Biochemist: A proline in one of the target's loops stands out in this site, so let's start there. The target is translation initiation factor IF-1 from an unclassified Helicobacter, a small protein that helps bacteria begin translation. The binder is a nanobody, numbered straight along its chain.

Target sequence: MAKDRREDRENKKKKVKDDVIEIYGKVVEVLPNATFRVGLENDYIVLCHIAGKLRMHYIRILTGDIVKIELTPYSIDKGRITLRYKAEDIQKEPELIEIQKKLDEKYK

Starting nanobody: QVQLVESGGGLVQAGGSLRLSCAASGSIPNPFRVGWYRQAPGKQRELVAAIYLQKIFFYADSVKGRFTLSRDNAKNTVYLQMNSLKPEDTAVYYCNVNGPENYWGQGTQVTVSS

Modelled complex:
Amino acid sequence: MAKDRREDRENKKKKVKDDVIEIYGKVVEVLPNATFRVGLENDYIVLCHIAGKLRMHYIRILTGDIVKIELTPYSIDKGRITLRYKAEDIQKEPELIEIQKKLDEKYK
Amino acid sequence: QVQLVESGGGLVQAGGSLRLSCAASGSIPNPFRVGWYRQAPGKQRELVAAIYLQKIFFYADSVKGRFTLSRDNAKNTVYLQMNSLKPEDTAVYYCNVNGPENYWGQGTQVTVSS
């Protein structure tokens, strides 16, 4: 029983994934301790922390950045920033261009 | 003050269908999450299905493929179509709207018999 769990490492990776809601937002405020306020399309502002992966790669998050965040379906009070989009990456995706326009209009 | 009123619950045999409705007494501006929770006797309340930002749908694993969430914005009403019902779906179902304020309905009983 315990020995088979080592052979299921790839399945373990899939089983560890919890349900998450991925949402685009714009960083409206940088806070201490690697936290940020992120504005969403509907005027909702979520308190977010930076994901460990981004921290490990020394990704700087600045006011105005377009980000992707994760929330759990059950708790919407706090989120996790998992991706910061560069301007060049946004220009490659029509959906991101439109989202940036909405967020820039809403959060100046 | 907005009130949420659920309807459409009842007794149904396994394999059957029900459609729950949640009507709001007024307009709720910019809801973040609109959806349905359920609570069976002796269990914790659980999220069943929800719409985030009026466009991102979530369904609990236990109901995926069987339940469908929809909205009628003109009537300020949210629907939960429940197909292929199982006895384990038996619970009180609550409508919830979370945004600037958090609103709950009174609940509607769904009972699925074997």

What holds the two together in the starting model?

Structural biologist: That proline is the target's Pro73. The binder's Arg33, in CDR1, hydrogen-bonds to its backbone, while Leu47, Tyr52 and Phe58 pack against it. Beside it, the binder's Phe32 sits among the target's Ile23, Leu40, Tyr44, Leu71 and Ile76. All of this, structures and binding outcomes alike, is computed from predicted interface scores; nothing has been measured.

Biochemist: The starting design is our first reference, then. After R33L, in CDR1, how well does this binder bind?

Structural biologist: Probably much less well than before, so the reference stays. Arg33's side chain hydrogen-bonds to the backbone of the target's Pro73. Leucine can't form that bond, which may be why the model finds no reliable placement for the variant.

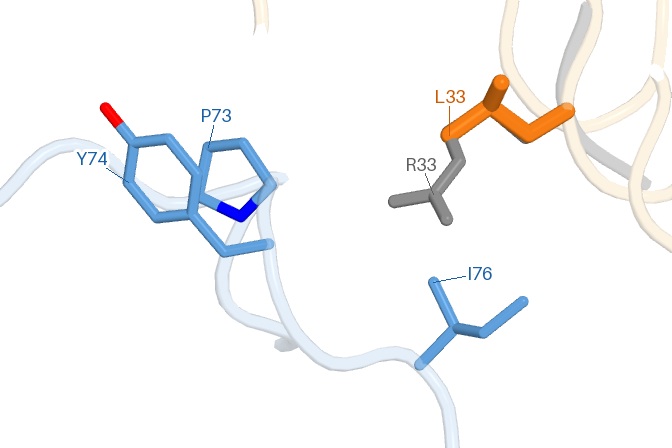
R33L laid onto the earlier design's pose, with the old side chain in gray, the new one in orange and the target's Pro73, Tyr74 and Ile76 in blue. Throughout, dashed lines are the polar contacts of just the one model drawn; some don't hold up in repeat predictions, and the text doesn't count them.

Biochemist: What verdict would you give F32E + L53E, one swap in CDR1 and one in CDR2, for binding the target?

Structural biologist: Unfavourable; predicted binding drops sharply, and the reference is kept. Phe32 fills the greasy patch I described, and Leu53 packs on the target's Ile23 and Asn42. Two negative charges probably suit such surroundings badly. The prediction gives no dependable pose, and the pair can't be separated.

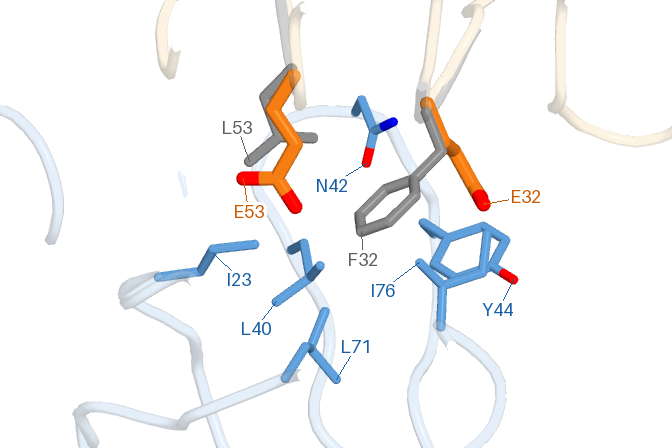
F32E + L53E laid onto the earlier design's pose, near the target's Ile23, Leu40, Asn42, Tyr44, Leu71 and Ile76.

Biochemist: Comment on whether F32S + F58G, in CDR1 and CDR2, favours or disfavours binding to the target.

Structural biologist: It strongly disfavours binding, by prediction, and isn't carried forward. Phe32 loses its aromatic ring, and so does Phe58, which packs on the target's Asp19, Ile21 and Pro73. Serine and glycine offer little to fill either space, a likely reason the modelled complex no longer settles.

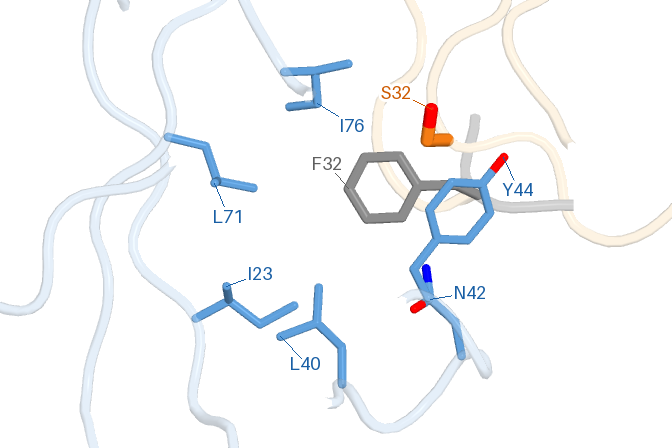
F32S beside the target's Ile23, Leu40, Asn42, Tyr44, Leu71 and Ile76.

Biochemist: In what direction, if any, would R33N + F58L move binding to the target?

Structural biologist: Downward, and a long way, the model suggests. The reference is unchanged. Asparagine is still polar but shorter than arginine, so it may not reach the Pro73 backbone; leucine is greasy but lacks phenylalanine's ring. Either could be at fault, and with no trustworthy pose the contacts don't say which.

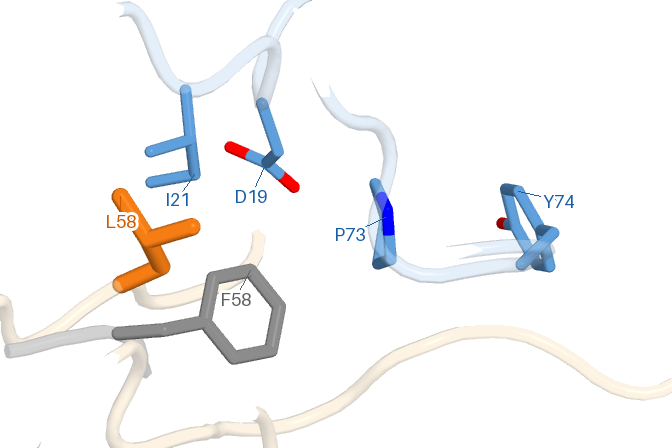
F58L beside the target's Asp19, Ile21, Pro73 and Tyr74.

Biochemist: Would the N98K variant, changed in CDR3, bind the target weaker than the reference, or stronger?

Structural biologist: Stronger, most likely, and it becomes the new reference. Asn98 packs on the target's Ile76, and Lys98 still does. Elsewhere, the binder's Arg33 adds a hydrogen bond to the backbone of the target's Tyr74. That extra bond may account for some of the predicted gain, though how a swap at 98 brings it about isn't clear.

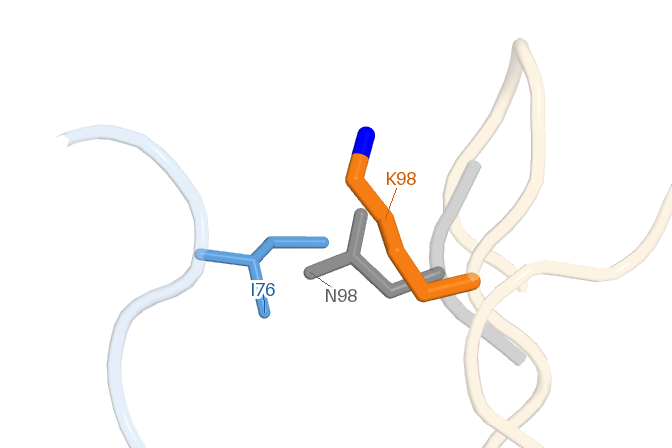
N98K beside the target's Ile76.

Biochemist: After P31A + Y52L, in CDR1 and CDR2, how well does this binder bind?

Structural biologist: Probably better than before, so both swaps join the reference. The pose shifts. Pro31 makes only slight contact with the target's Asn42, whereas Ala31 makes a backbone hydrogen bond to Tyr44. Tyr52 gives up its packing on Ile21 and its hydrogen bond to Pro73's backbone; Leu52 packs on Pro73 and Ile76. Phe32 now reaches Asp77 but leaves Ile23 and Leu40, and Leu53 gains a backbone hydrogen bond to Asn42. The new backbone bonds plausibly help, but the two swaps can't be credited separately.

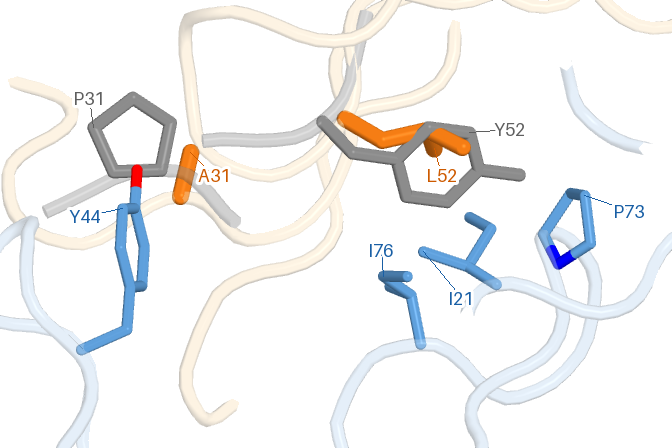
P31A + Y52L, with the old binder laid onto the new pose, near the target's Ile21, Tyr44, Pro73 and Ile76.

Biochemist: What verdict would you give R33T + L52W for binding the target?

Structural biologist: Unfavourable; predicted binding falls steeply, and the reference stands. Arg33 now bonds to the backbones of both Pro73 and Tyr74, and threonine is probably too short to replace it. Tryptophan is also much bulkier than the leucine packed on Pro73 and Ile76. No convincing pose emerges, so the blame can't be divided.

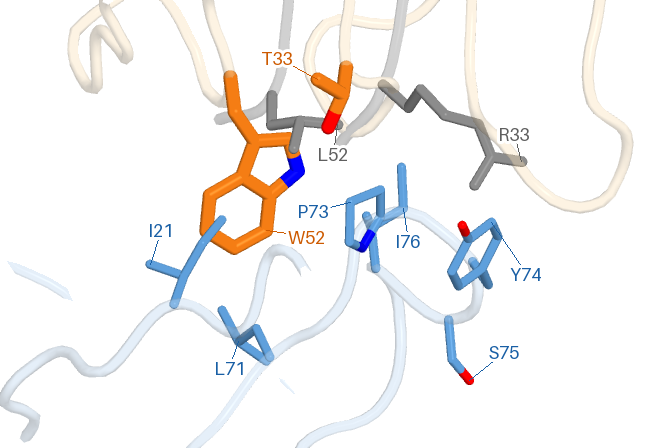
R33T + L52W near the target's Ile21, Leu71, Pro73, Tyr74, Ser75 and Ile76.

Biochemist: Comment on whether N30M + F58L, in CDR1 and CDR2, favours or disfavours binding to the target.

Structural biologist: It disfavours binding heavily, according to the model, and is dropped. Asn30 only grazes the target's Tyr44, while Phe58 packs on Pro73. Losing the ring at 58 is a reasonable suspect, as it was alongside R33N, but neither pairing isolates it.

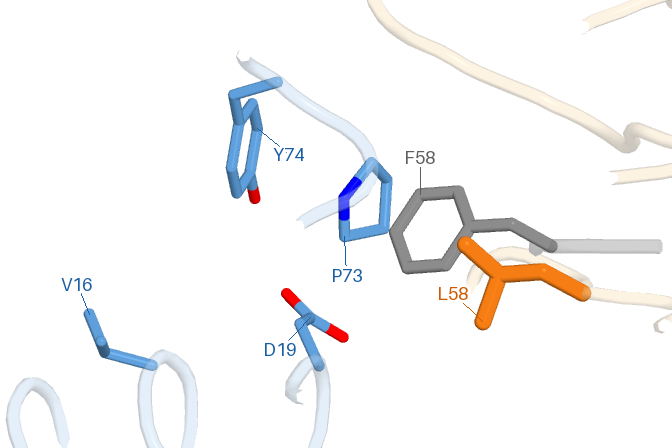
F58L beside the target's Val16, Asp19, Pro73 and Tyr74.

Biochemist: In what direction, if any, would A31D + Y59F move binding to the target?

Structural biologist: Sharply downward, by prediction, so the reference holds. Ala31 makes its backbone hydrogen bond to the target's Tyr44; Tyr59, in CDR2, has no steady contact with the target. Aspartate puts a negative charge where a small neutral side chain sits, which may be the trouble, but the swaps came together and the pose is unreliable.

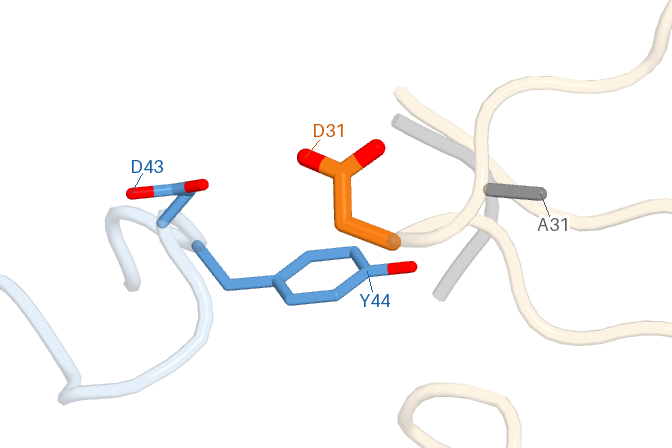
A31D laid onto the earlier design's pose, near the target's Asp43 and Tyr44.

Biochemist: Would the F32I + R33M variant, with both swaps in CDR1, bind the target weaker than the reference, or stronger?

Structural biologist: Much weaker, most likely, and it goes no further. Ile32 still packs on the target's Tyr44 and Ile76, and picks up Leu40 while losing Asp77. Met33 packs on Ile76, but Arg33's hydrogen bonds to Pro73 and Tyr74 are gone. The pose shifts, and the backbone bonds from Ala31 and Leu53 go too. The lost polar contacts probably outweigh the added greasy ones.

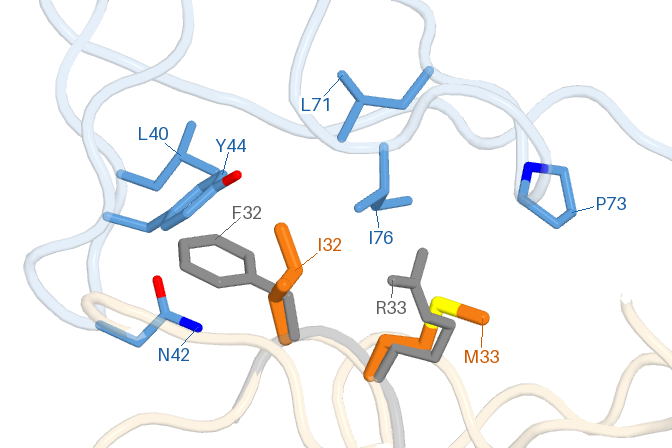
F32I + R33M, with the old binder laid onto the new pose, near the target's Leu40, Asn42, Tyr44, Leu71, Pro73 and Ile76.

Biochemist: After R33N + L53F, how well does this binder bind?

Structural biologist: Probably far less well than before, leaving the reference as it is. Asn33 again replaces the arginine that bonds to the Pro73 and Tyr74 backbones. Leu53 packs on the target's Tyr44 and Ile76, and phenylalanine may be too large there. The model can't place this variant with confidence, so both remain suspects.

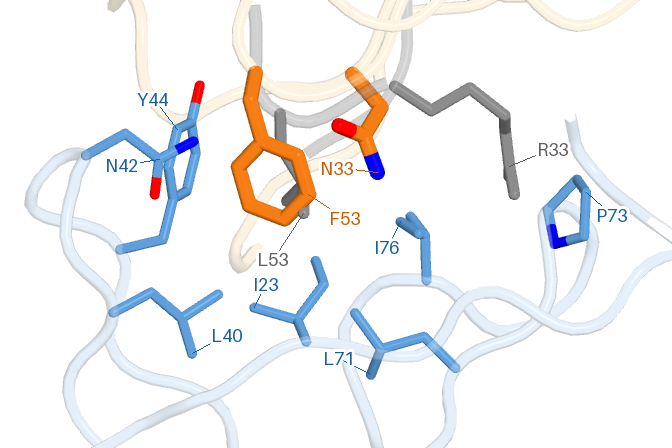
R33N + L53F laid onto the earlier design's pose, near the target's Ile23, Leu40, Asn42, Tyr44, Leu71, Pro73 and Ile76.

Biochemist: What verdict would you give Q54G, a single swap in CDR2, for binding the target?

Structural biologist: Unfavourable; binding is expected to go down a great deal, and the swap is rejected. Gln54 both hydrogen-bonds to and packs on the target's Tyr44. Glycine has no side chain to do either, which fits the loss of a credible pose.

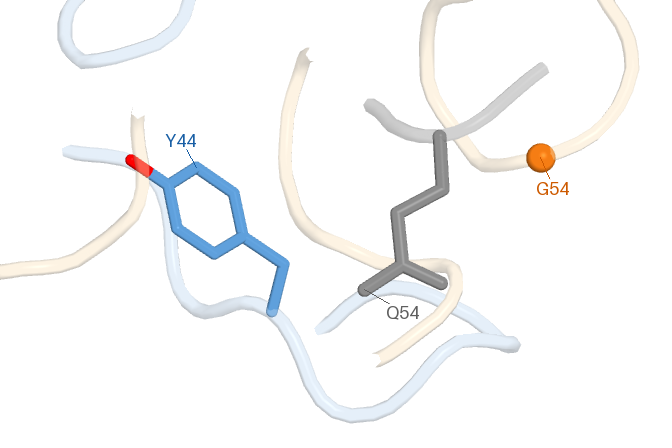
Q54G beside the target's Tyr44.

Biochemist: Comment on whether K55T + F57Y, both in CDR2, favours or disfavours binding to the target.

Structural biologist: It favours binding, the model says, and the pair enters the reference. The contacts offer little explanation. In the starting model Lys55 forms a salt bridge with the target's Glu41, but in the current reference it only brushes Asn42, and Thr55 does the same. Residue 57 has no steady target contact before or after. Phe58 does regain packing on Asp19, perhaps a small part of the gain.

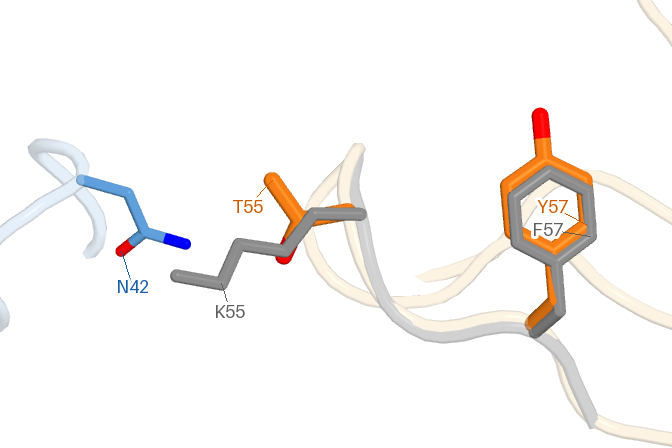
K55T + F57Y, with the old binder laid onto the new pose, near the target's Asn42.

Biochemist: In what direction, if any, would F32R move binding to the target?

Structural biologist: Downward, by prediction, though not as drastically as many of the other losses; the reference stays. On paper Arg32 looks good: it packs on the target's Tyr44 and Ile76, hydrogen-bonds to Ile45's backbone and forms a salt bridge with Asp77. But Lys98 loses its packing on Asp77, and a charge is probably costly in so greasy a spot.

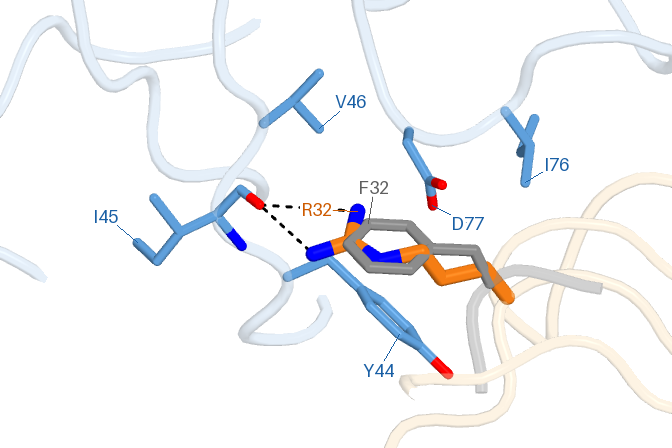
F32R near the target's Tyr44, Ile45, Val46, Ile76 and Asp77.

Biochemist: Would the F32I + K98R variant bind the target weaker than the reference, or stronger?

Structural biologist: Considerably weaker, most likely, so it's set aside. Ile32 keeps Ile76 and Asp77 but loses the target's Tyr44, perhaps for want of an aromatic ring. Arg98 keeps lysine's salt bridge with Asp77 but not its packing. Which swap does more harm is unresolved.

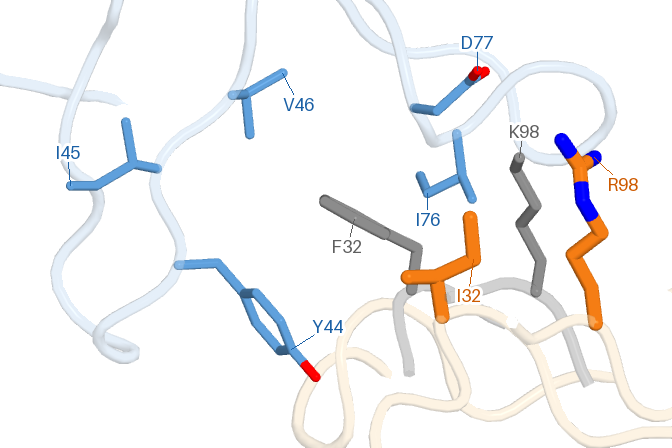
F32I + K98R near the target's Tyr44, Ile45, Val46, Ile76 and Asp77.

Biochemist: After Q54G, now tried with Thr55 and Tyr57 in place, how well does this binder bind?

Structural biologist: Probably much less well than before, and the reference keeps its glutamine. Gln54 still hydrogen-bonds to and packs on the target's Tyr44, and glycine can supply neither contact. The changed neighbours don't rescue it in the model.

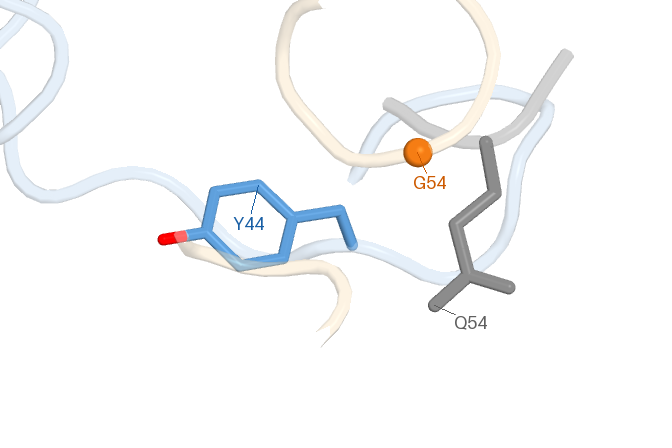
Q54G beside the target's Tyr44, in the updated reference.

Biochemist: What verdict would you give F32L + Q54G for binding the target?

Structural biologist: Unfavourable; predicted binding goes down, though less severely than with Q54G alone, and the reference remains. Leu32 still packs on the target's Tyr44, Ile76 and Asp77, while Gly54 has no steady contact. Losing glutamine's contacts with Tyr44 is the likeliest cost. Why adding F32L softens the drop, the contacts don't show.

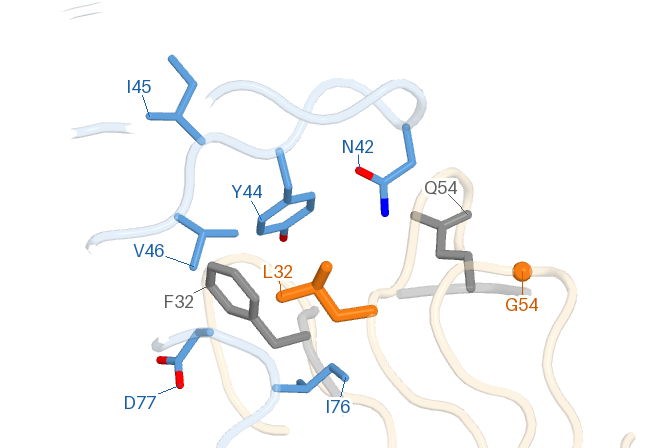
F32L + Q54G near the target's Asn42, Tyr44, Ile45, Val46, Ile76 and Asp77.

Biochemist: So which design comes out on top?

Structural biologist: The reference carrying P31A, Y52L, K55T, F57Y and N98K, predicted to bind far better than the starting nanobody.

Best design: QVQLVESGGGLVQAGGSLRLSCAASGSIPNAFRVGWYRQAPGKQRELVAAILLQTIYFYADSVKGRFTLSRDNAKNTVYLQMNSLKPEDTAVYYCNVKGPENYWGQGTQVTVSS

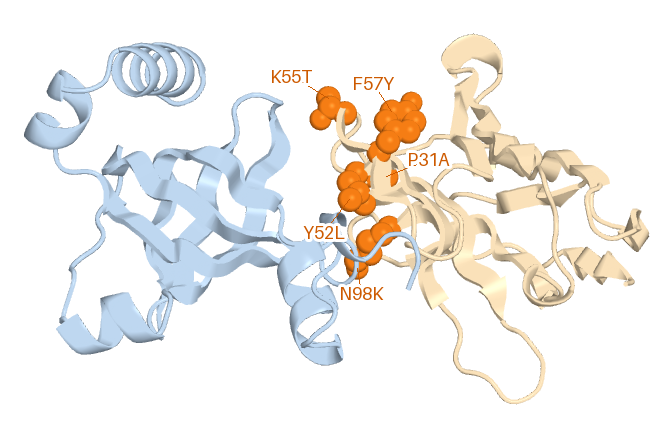
The whole final complex, with the target in pale blue, the binder in pale orange and the side chains that differ from the start as orange spheres.

Biochemist: What does this target want from a binder?

Structural biologist: The predictions favor arginine at 33, hydrogen-bonding to the backbones of the target's Pro73 and Tyr74. Leucine fails there alone, and asparagine, threonine and methionine fail in pairs. They favor glutamine at 54 to engage Tyr44; glycine loses each time. At 32 they favor phenylalanine against Tyr44, Ile76 and Asp77. Arginine loses there alone, while glutamate, serine, isoleucine and leucine lose only in company, so those cases are less certain.

Lysine at 98 beats asparagine on its own, and in the final model it forms a salt bridge with Asp77. Phenylalanine at 58 and leucine at 53 look worth keeping, though every swap there came with another. Alanine at 31 and leucine at 52 arrived together, as did threonine at 55 and tyrosine at 57, so credit within each pair stays open. The things to avoid are charge in the greasy patch around residue 32, and giving up the polar side chains at 33 and 54.